Side-chain replacements in a minibinder against SdhE

The target is the FAD assembly factor SdhE from Gammaproteobacteria. Its sequence is: MKDTSEKKKLTWQCRRGMLELDVILSPFLQQHFDSLSVEQQTIFADLLNEADPDLYTWLMGYGTCDDPRLDQIIQLIRVKMQISQ

The starting design is a 92-residue minibinder: SRVRRQHHMIRVFVRKSAQLIENDEVSEDFAERLHARIKELAREFRANARRALRRASGAEAREIRRFLRAIPRFERRIDRAVRRFRARVRAQ

This is the structural model for those sequences.
């Protein structure tokens, strides 16, 4: 994703109001988003459309996302943000 | 277990919050919200863990006690990070 306007939209979307998610998603976008492939960036944008309880469950490892596209990005976030330990 | 999951969530949240505050990557308002949320989570965790401990024995009880002992360390980390952050903001 090359457009600053699109990244600004995603920055807003990462501020969920659920602080437990905000401290994961916002820094991930800041630190790692630009290094993602265009396909991965698109999948990340799609992930941000999911509900906060689902995102929390998946990112913290308390349940598995059935969508393999989204799960790919979920696992990447978990690794980059060192959520599993 | 639910106590183990809650402890894990608090550990991750404190670590990420403290890192952001220590690195000046948050606004003053956001830092204060993180601090307040951690205090709330610690309070909730202590209540839940103590309740579970009344029913626990052996290895489970030892694990819950270990989790309880860690909570003050998490609180001290965030308290220190926020105190230093406030001092940096005032110096500006």
């Amino acid at each position: 994703m090359k457009d600053t306007s699109e990244k600004k939209k995603l920055t807003w979307q990462c501020r969920r109001g659920m602080l437990e998610l905000d401290v994961i998603l916002s820094p991930f976008l800041q630190q790692h988003f630009d290094s993602l492939s265009v396909e991965q960036q698109t999948i990340f944008a799609d992930l941000l459309n999911e509900a906060d309880p689902d995102l929390y469950t998946w990112l913290m490892g308390y349940g598995t996302c059935d969508d393999p596209r989204l799960d790919q990005i979920i696992q990447l976030i978990r690794v980059k943000m060192q959520i599993s330990q | 277990s639910r106590v183990r999951r809650q402890h894990h969530m608090i550990r991750v949240f404190v670590r990420k919050s403290a890192q952001l505050i220590e690195n000046d990557e948050v606004s003053e308002d956001f830092a204060e919200r993180l601090h307040a949320r951690i205090k709330e989570l610690a309070r909730e965790f202590r209540a839940n863990a103590r309740r579970a401990l009344r029913r626990a024995s052996g290895a489970e009880a030892r694990e819950i006690r270990r989790f309880l002992r860690a909570i003050p360390r998490f609180e001290r980390r965030i308290d220190r990070a926020v105190r230093r952050f406030r001092a940096r903001v005032r110096a500006q």

The site on SdhE includes a helical stretch bearing L19, E20, V23, I24 and P27, a patch formed by Y56, M60 and Y62, and the end of the chain, from M81 to Q85. The binder faces it with helices 1 and 2. All structures and outcomes here come from computer predictions assessed at the interface, not from measurements. Each variant is made from and compared with the current lead, the best design so far.

What does L34F do in binder helix 2? It ranks worse than the starting design. Both leucine and phenylalanine lie against target L19 and V23, so the contacts alone do not explain the loss. The larger, rigid ring may fit this space less comfortably.

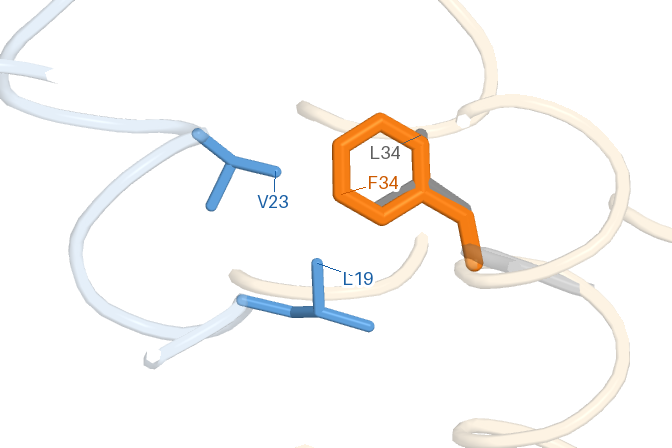
L34F beside target L19 and V23, with the old side chain gray, the new one orange and target residues blue. Only one of the repeated predictions is pictured each time, with dashes for its possible hydrogen bonds; the discussion ignores those that don't recur across predictions.

How does H8Y fare in helix 1? The calculation disfavors it. Tyrosine keeps histidine's hydrogen bond to the backbone of target I83 and its contact with Q85, but trades packing against I83 for packing against M60. These modest shifts offer no clear cause.

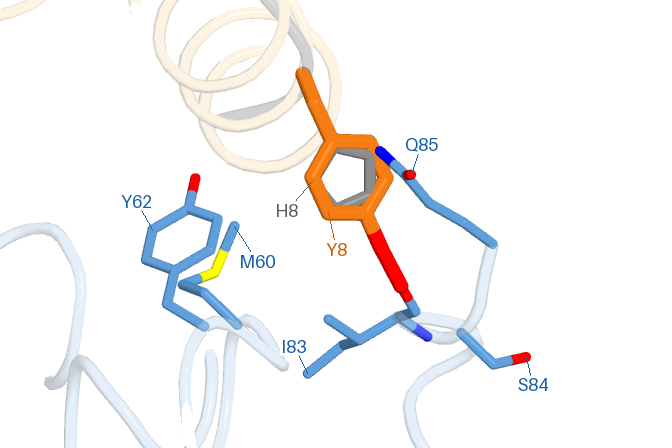
H8Y with target M60, Y62, I83, S84 and Q85.

What follows from R11Y, a turn further along? This variant is predicted to bind more weakly. Arginine only grazes target Q85, and tyrosine finds no lasting partner. A flexible, positive side chain may suit the end of the target chain better, though so faint a contact is thin evidence.

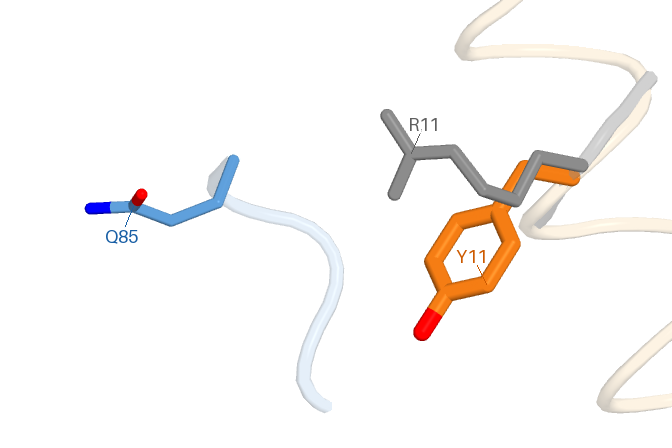
R11Y with target Q85.

What happens with M9G in helix 1? It ranks better and becomes the current lead. Methionine rests against target Y56 and M60, whereas glycine just brushes them and Y62. Glycine usually costs helix stability, so one inference is that shedding a long side chain repays that cost by letting the helix settle against this patch.

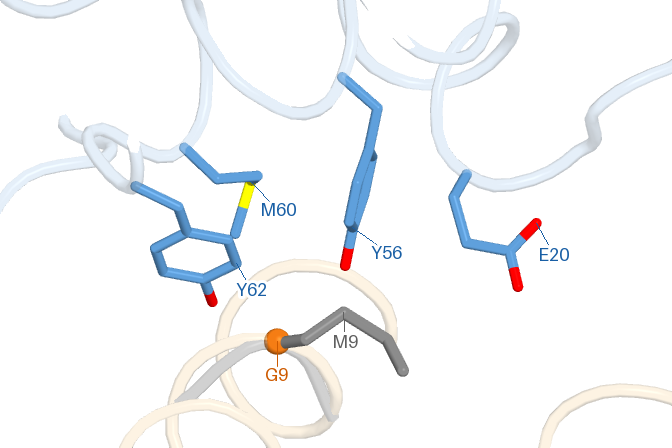
M9G with target E20, Y56, M60 and Y62.

With M9G in place, what is the effect of E25N in a binder loop? It is predicted to be severely damaging. Glutamate makes only glancing contact with target Q31, yet the variant cannot be placed reliably on SdhE. The contacts do not explain this; the loop's shape or charge may matter to how the helices are arranged.

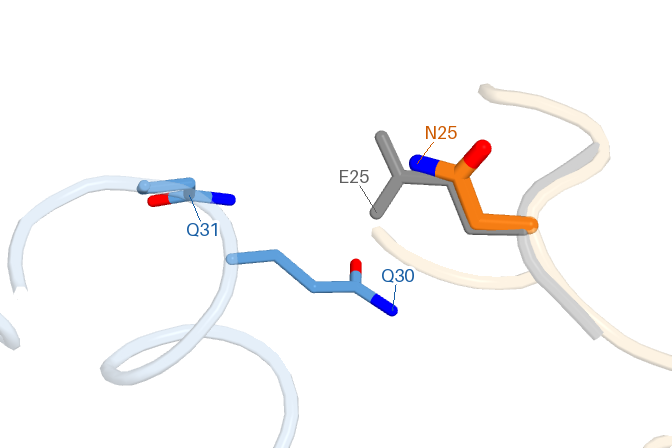
E25N laid onto the earlier design's pose, with target Q30 and Q31.

How does K16Y in helix 1 compare? It ranks far worse. Lysine lies against target V23 and M81 and hydrogen-bonds to the M81 backbone. Tyrosine preserves all of this and also reaches I24, so lost contacts are not the cause. Accommodating a bulky ring here may strain the fit.

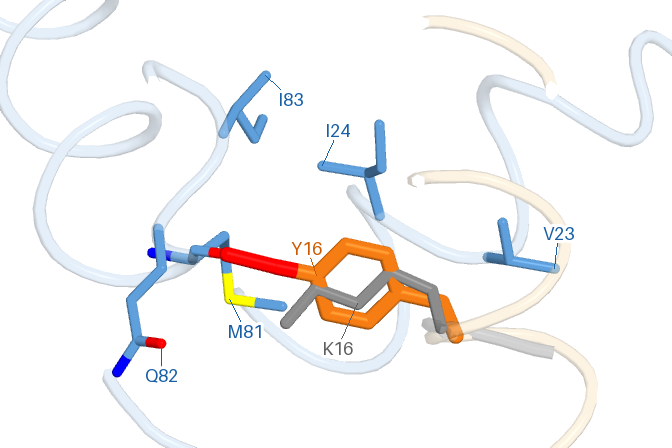
K16Y with target V23, I24, M81, Q82 and I83.

What does H8M do? The replacement is predicted to be neutral, and histidine stays. In the current lead, binder H8 hydrogen-bonds to target Y62 and the I83 backbone. Methionine gives up those bonds and leans on M60, so nonpolar packing may offset the polar loss.

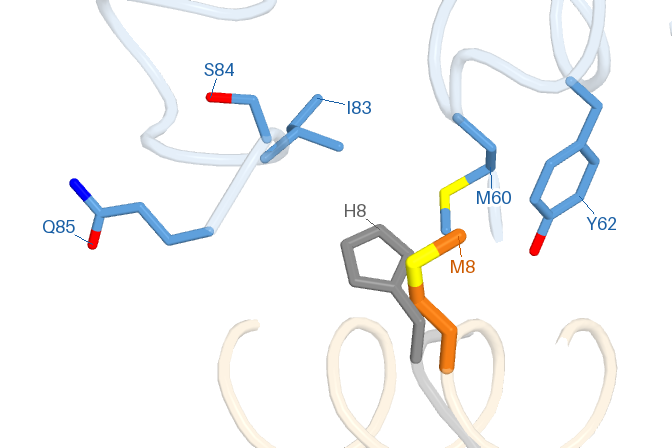
H8M with target M60, Y62, I83, S84 and Q85.

What about A36E in helix 2? It ranks about the same and is not kept. Neither side chain has a persistent contact with SdhE, which probably explains why the added charge matters little. Binder H8 loses its hydrogen bond to the target I83 backbone without evident cost.

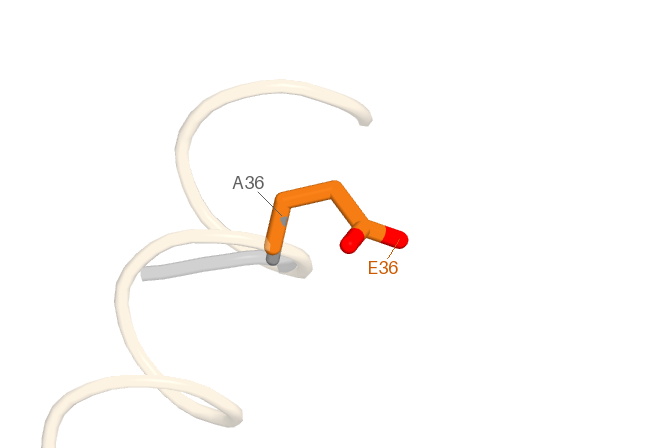
A36E, with no target residue near enough to be drawn.

How does F13Q fare in helix 1? It is strongly disfavored by the calculation. Phenylalanine sits against target L19, E20 and V23, while the glutamine variant has no trustworthy bound arrangement. A polar amide is probably a poor substitute for a ring covering this largely nonpolar surface.

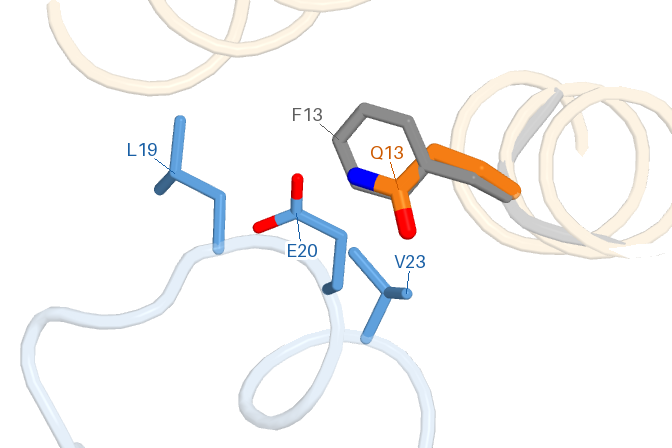
F13Q laid onto the earlier design's pose, with target L19, E20 and V23.

What comes of R15K in the same helix? It is predicted to be tolerated, leaving the current lead unchanged. Arginine hydrogen-bonds to the backbone of target Q82, a residue that lysine merely skims. Meanwhile binder H8 gains packing against target Y62 and loses its bond to the I83 backbone. The arginine's bond appears dispensable, at least when the positive charge remains.

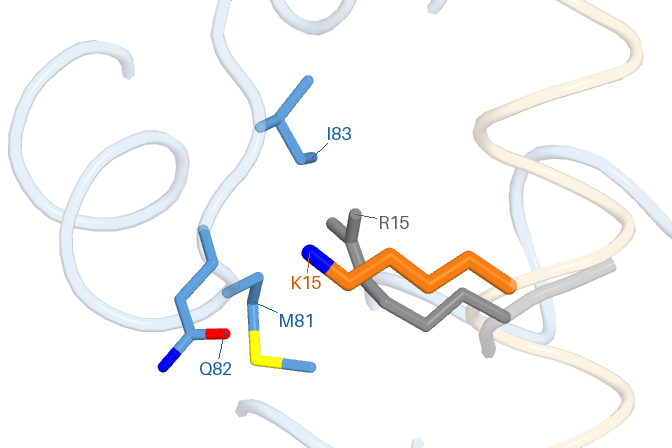
R15K with target M81, Q82 and I83.

What is the effect of F13Y? The variant is predicted to bind much more weakly. Phenylalanine's fit against target L19, E20 and V23 gives way to an uncertain placement of the binder. Tyrosine adds only a hydroxyl, which suggests that an aromatic ring is not enough: as with glutamine, a polar group seems unwelcome here.

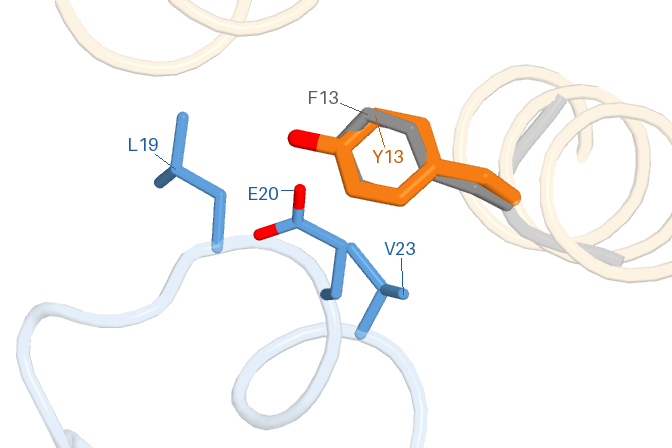
F13Y laid onto the earlier design's pose, with target L19, E20 and V23.

How does K16L compare? It is predicted to bind more tightly, and the replacement joins M9G in the current lead. Leucine gives up lysine's packing and hydrogen bond with target M81, keeps V23 and adds I24, while binder R15 picks up a hydrogen bond to the M81 backbone. Tyrosine also reaches I24, so that contact alone cannot be the reason. More likely, a compact aliphatic side chain matches these nonpolar residues without a charge or a bulky ring.

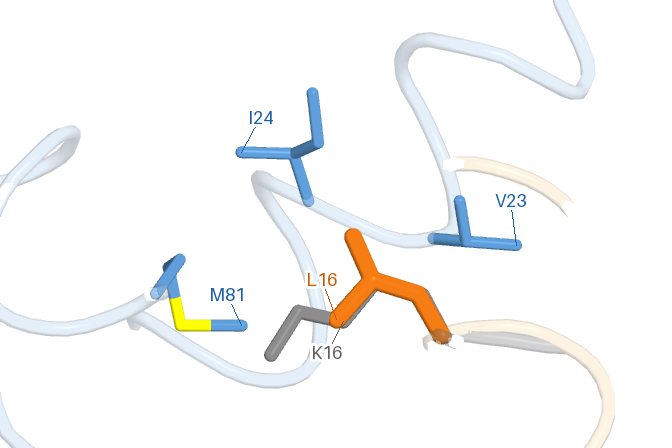
K16L with target V23, I24 and M81.

What does R5Y do near the start of helix 1? The ranking is essentially unchanged, and arginine stays. Either residue rests against target Y62 and hydrogen-bonds to it through the binder backbone, an interaction that needs no particular side chain.

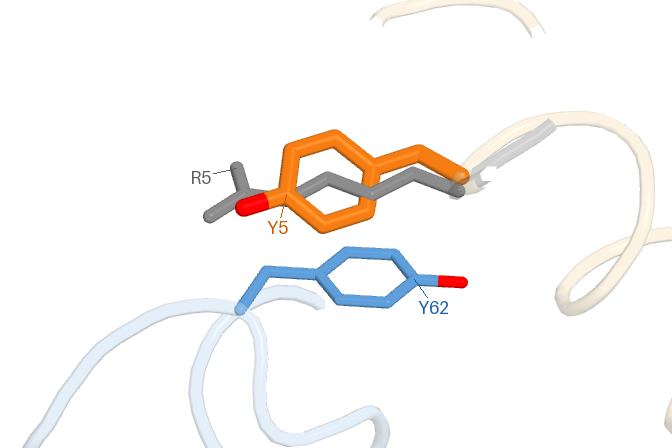
R5Y with target Y62.

What happens with H8F? It is predicted to be neutral and is not carried forward. Histidine's hydrogen bonds to target Y62 and the I83 backbone disappear, while packing spreads from I83 to include M60, Y62, S84 and Q85. As with methionine, packing may compensate. Tyrosine's poorer result could reflect its hydroxyl or its different background, which still has binder M9 and K16.

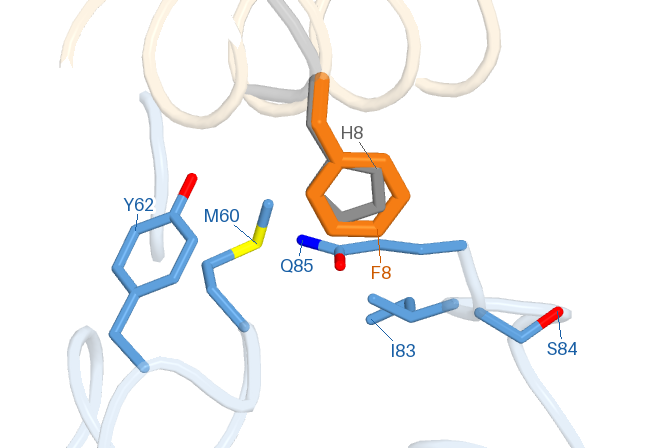
H8F with target M60, Y62, I83, S84 and Q85.

How does L34V fare? It ranks level with the current lead, which keeps leucine. The shorter valine loses target V23 and scarcely reaches L19, but binder F30 gains contact with V23. That compensation may be why this position accepts a smaller side chain more readily than the larger phenylalanine.

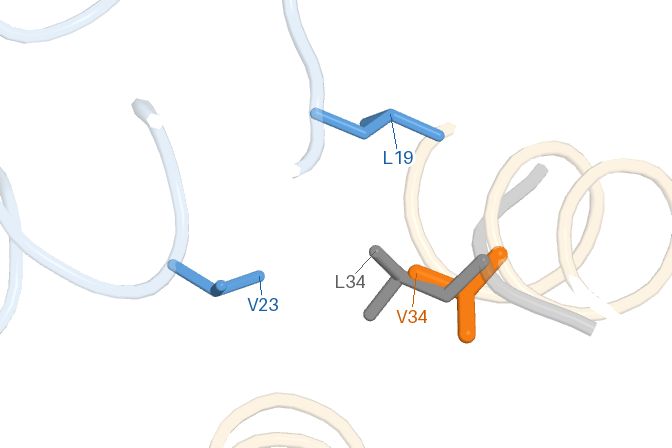
L34V with target L19 and V23.

What follows from G9N? The calculation neither favors nor disfavors it, so glycine remains. In the current lead, the glycine backbone hydrogen-bonds to target Y62. Asparagine both hydrogen-bonds to and lies against Y56 and Y62. A short polar side chain may pay for the room it takes in a way that methionine does not.

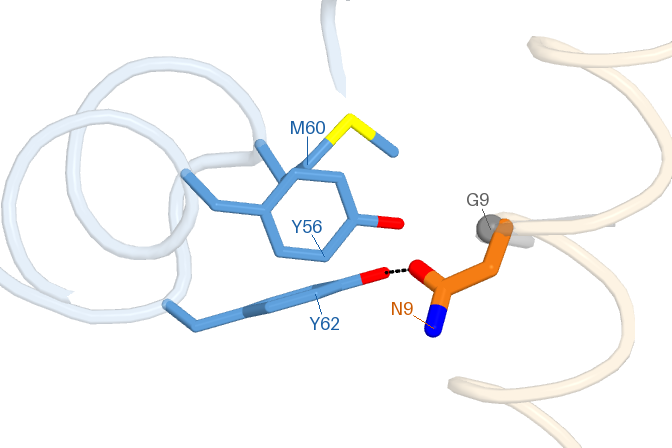
G9N with target Y56, M60 and Y62.

What is the effect of S17P in helix 1? It is predicted to be highly deleterious. Serine has only marginal contact with target V23, yet the proline variant yields no dependable model of the complex. Proline lacks the backbone amide hydrogen that a helix relies on, so it probably distorts the segment carrying binder F13, L16 and L20.

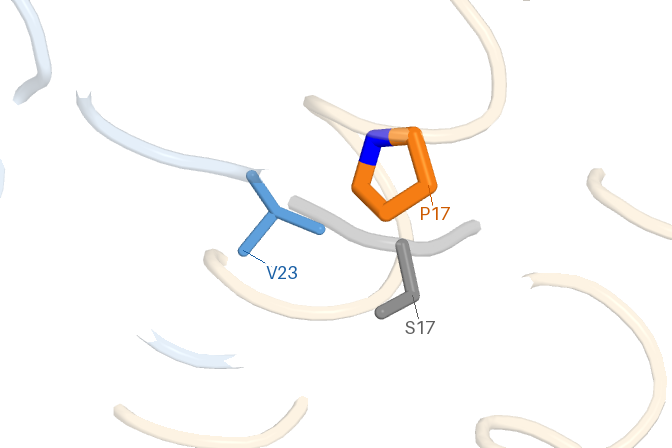
S17P laid onto the earlier design's pose, with target V23.

What does the charge reversal R5E do? It ranks about the same and is not adopted. Glutamate retains arginine's packing against target Y62 and the hydrogen bond from the binder backbone. Together with R5Y, this suggests that charge matters little at this position.

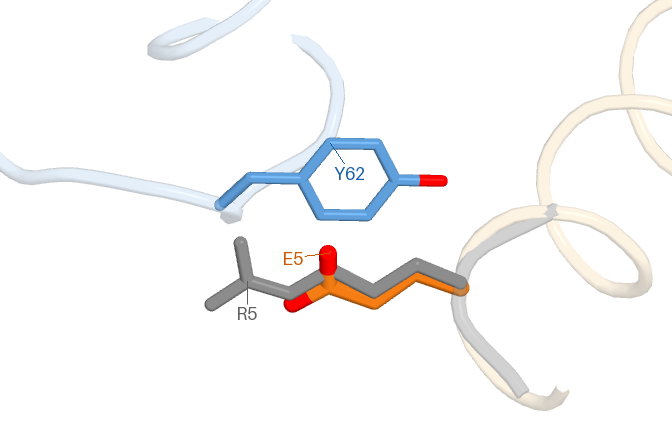
R5E with target Y62.

The best design of the series carries M9G and K16L, ranks far better than the start and has a confidently predicted interface. Its sequence is: SRVRRQHHGIRVFVRLSAQLIENDEVSEDFAERLHARIKELAREFRANARRALRRASGAEAREIRRFLRAIPRFERRIDRAVRRFRARVRAQ

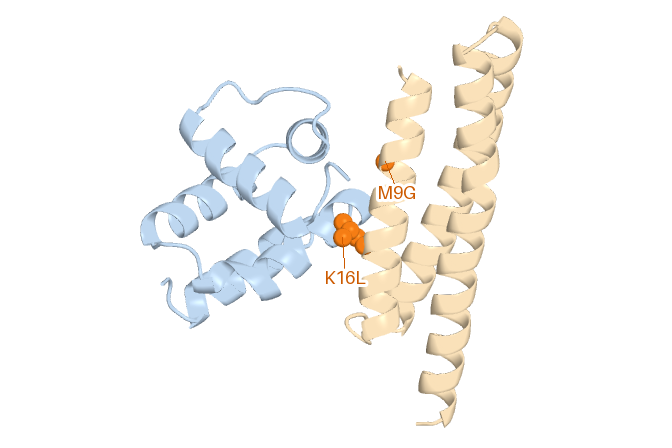
The whole final complex, with the target pale blue, the binder pale orange and the replacements M9G and K16L marked by orange spheres.

Against SdhE, the predictions favor well-fitted nonpolar side chains over target L19, V23, I24 and P27. Binder position 13 does best with phenylalanine, position 16 with leucine, and position 34 with leucine or valine. Binder L20, F30 and R33 extend the packing, and R37 forms a salt bridge with target E20, though no variant tests these positions or binder V12, which lies against target M60 and I83.

Near target Y56, M60 and Y62, the predictions favor glycine or asparagine over methionine at binder position 9. Position 8 accepts histidine, methionine or phenylalanine, position 5 accepts arginine, tyrosine or glutamate, and position 15 takes arginine or lysine. Binder R11, which hydrogen-bonds to the target Q85 backbone in the final design, and loop residue E25 are best retained. The calculation argues against polar groups at position 13, tyrosine at 8, 11 or 16, phenylalanine at 34 and proline within helix 1.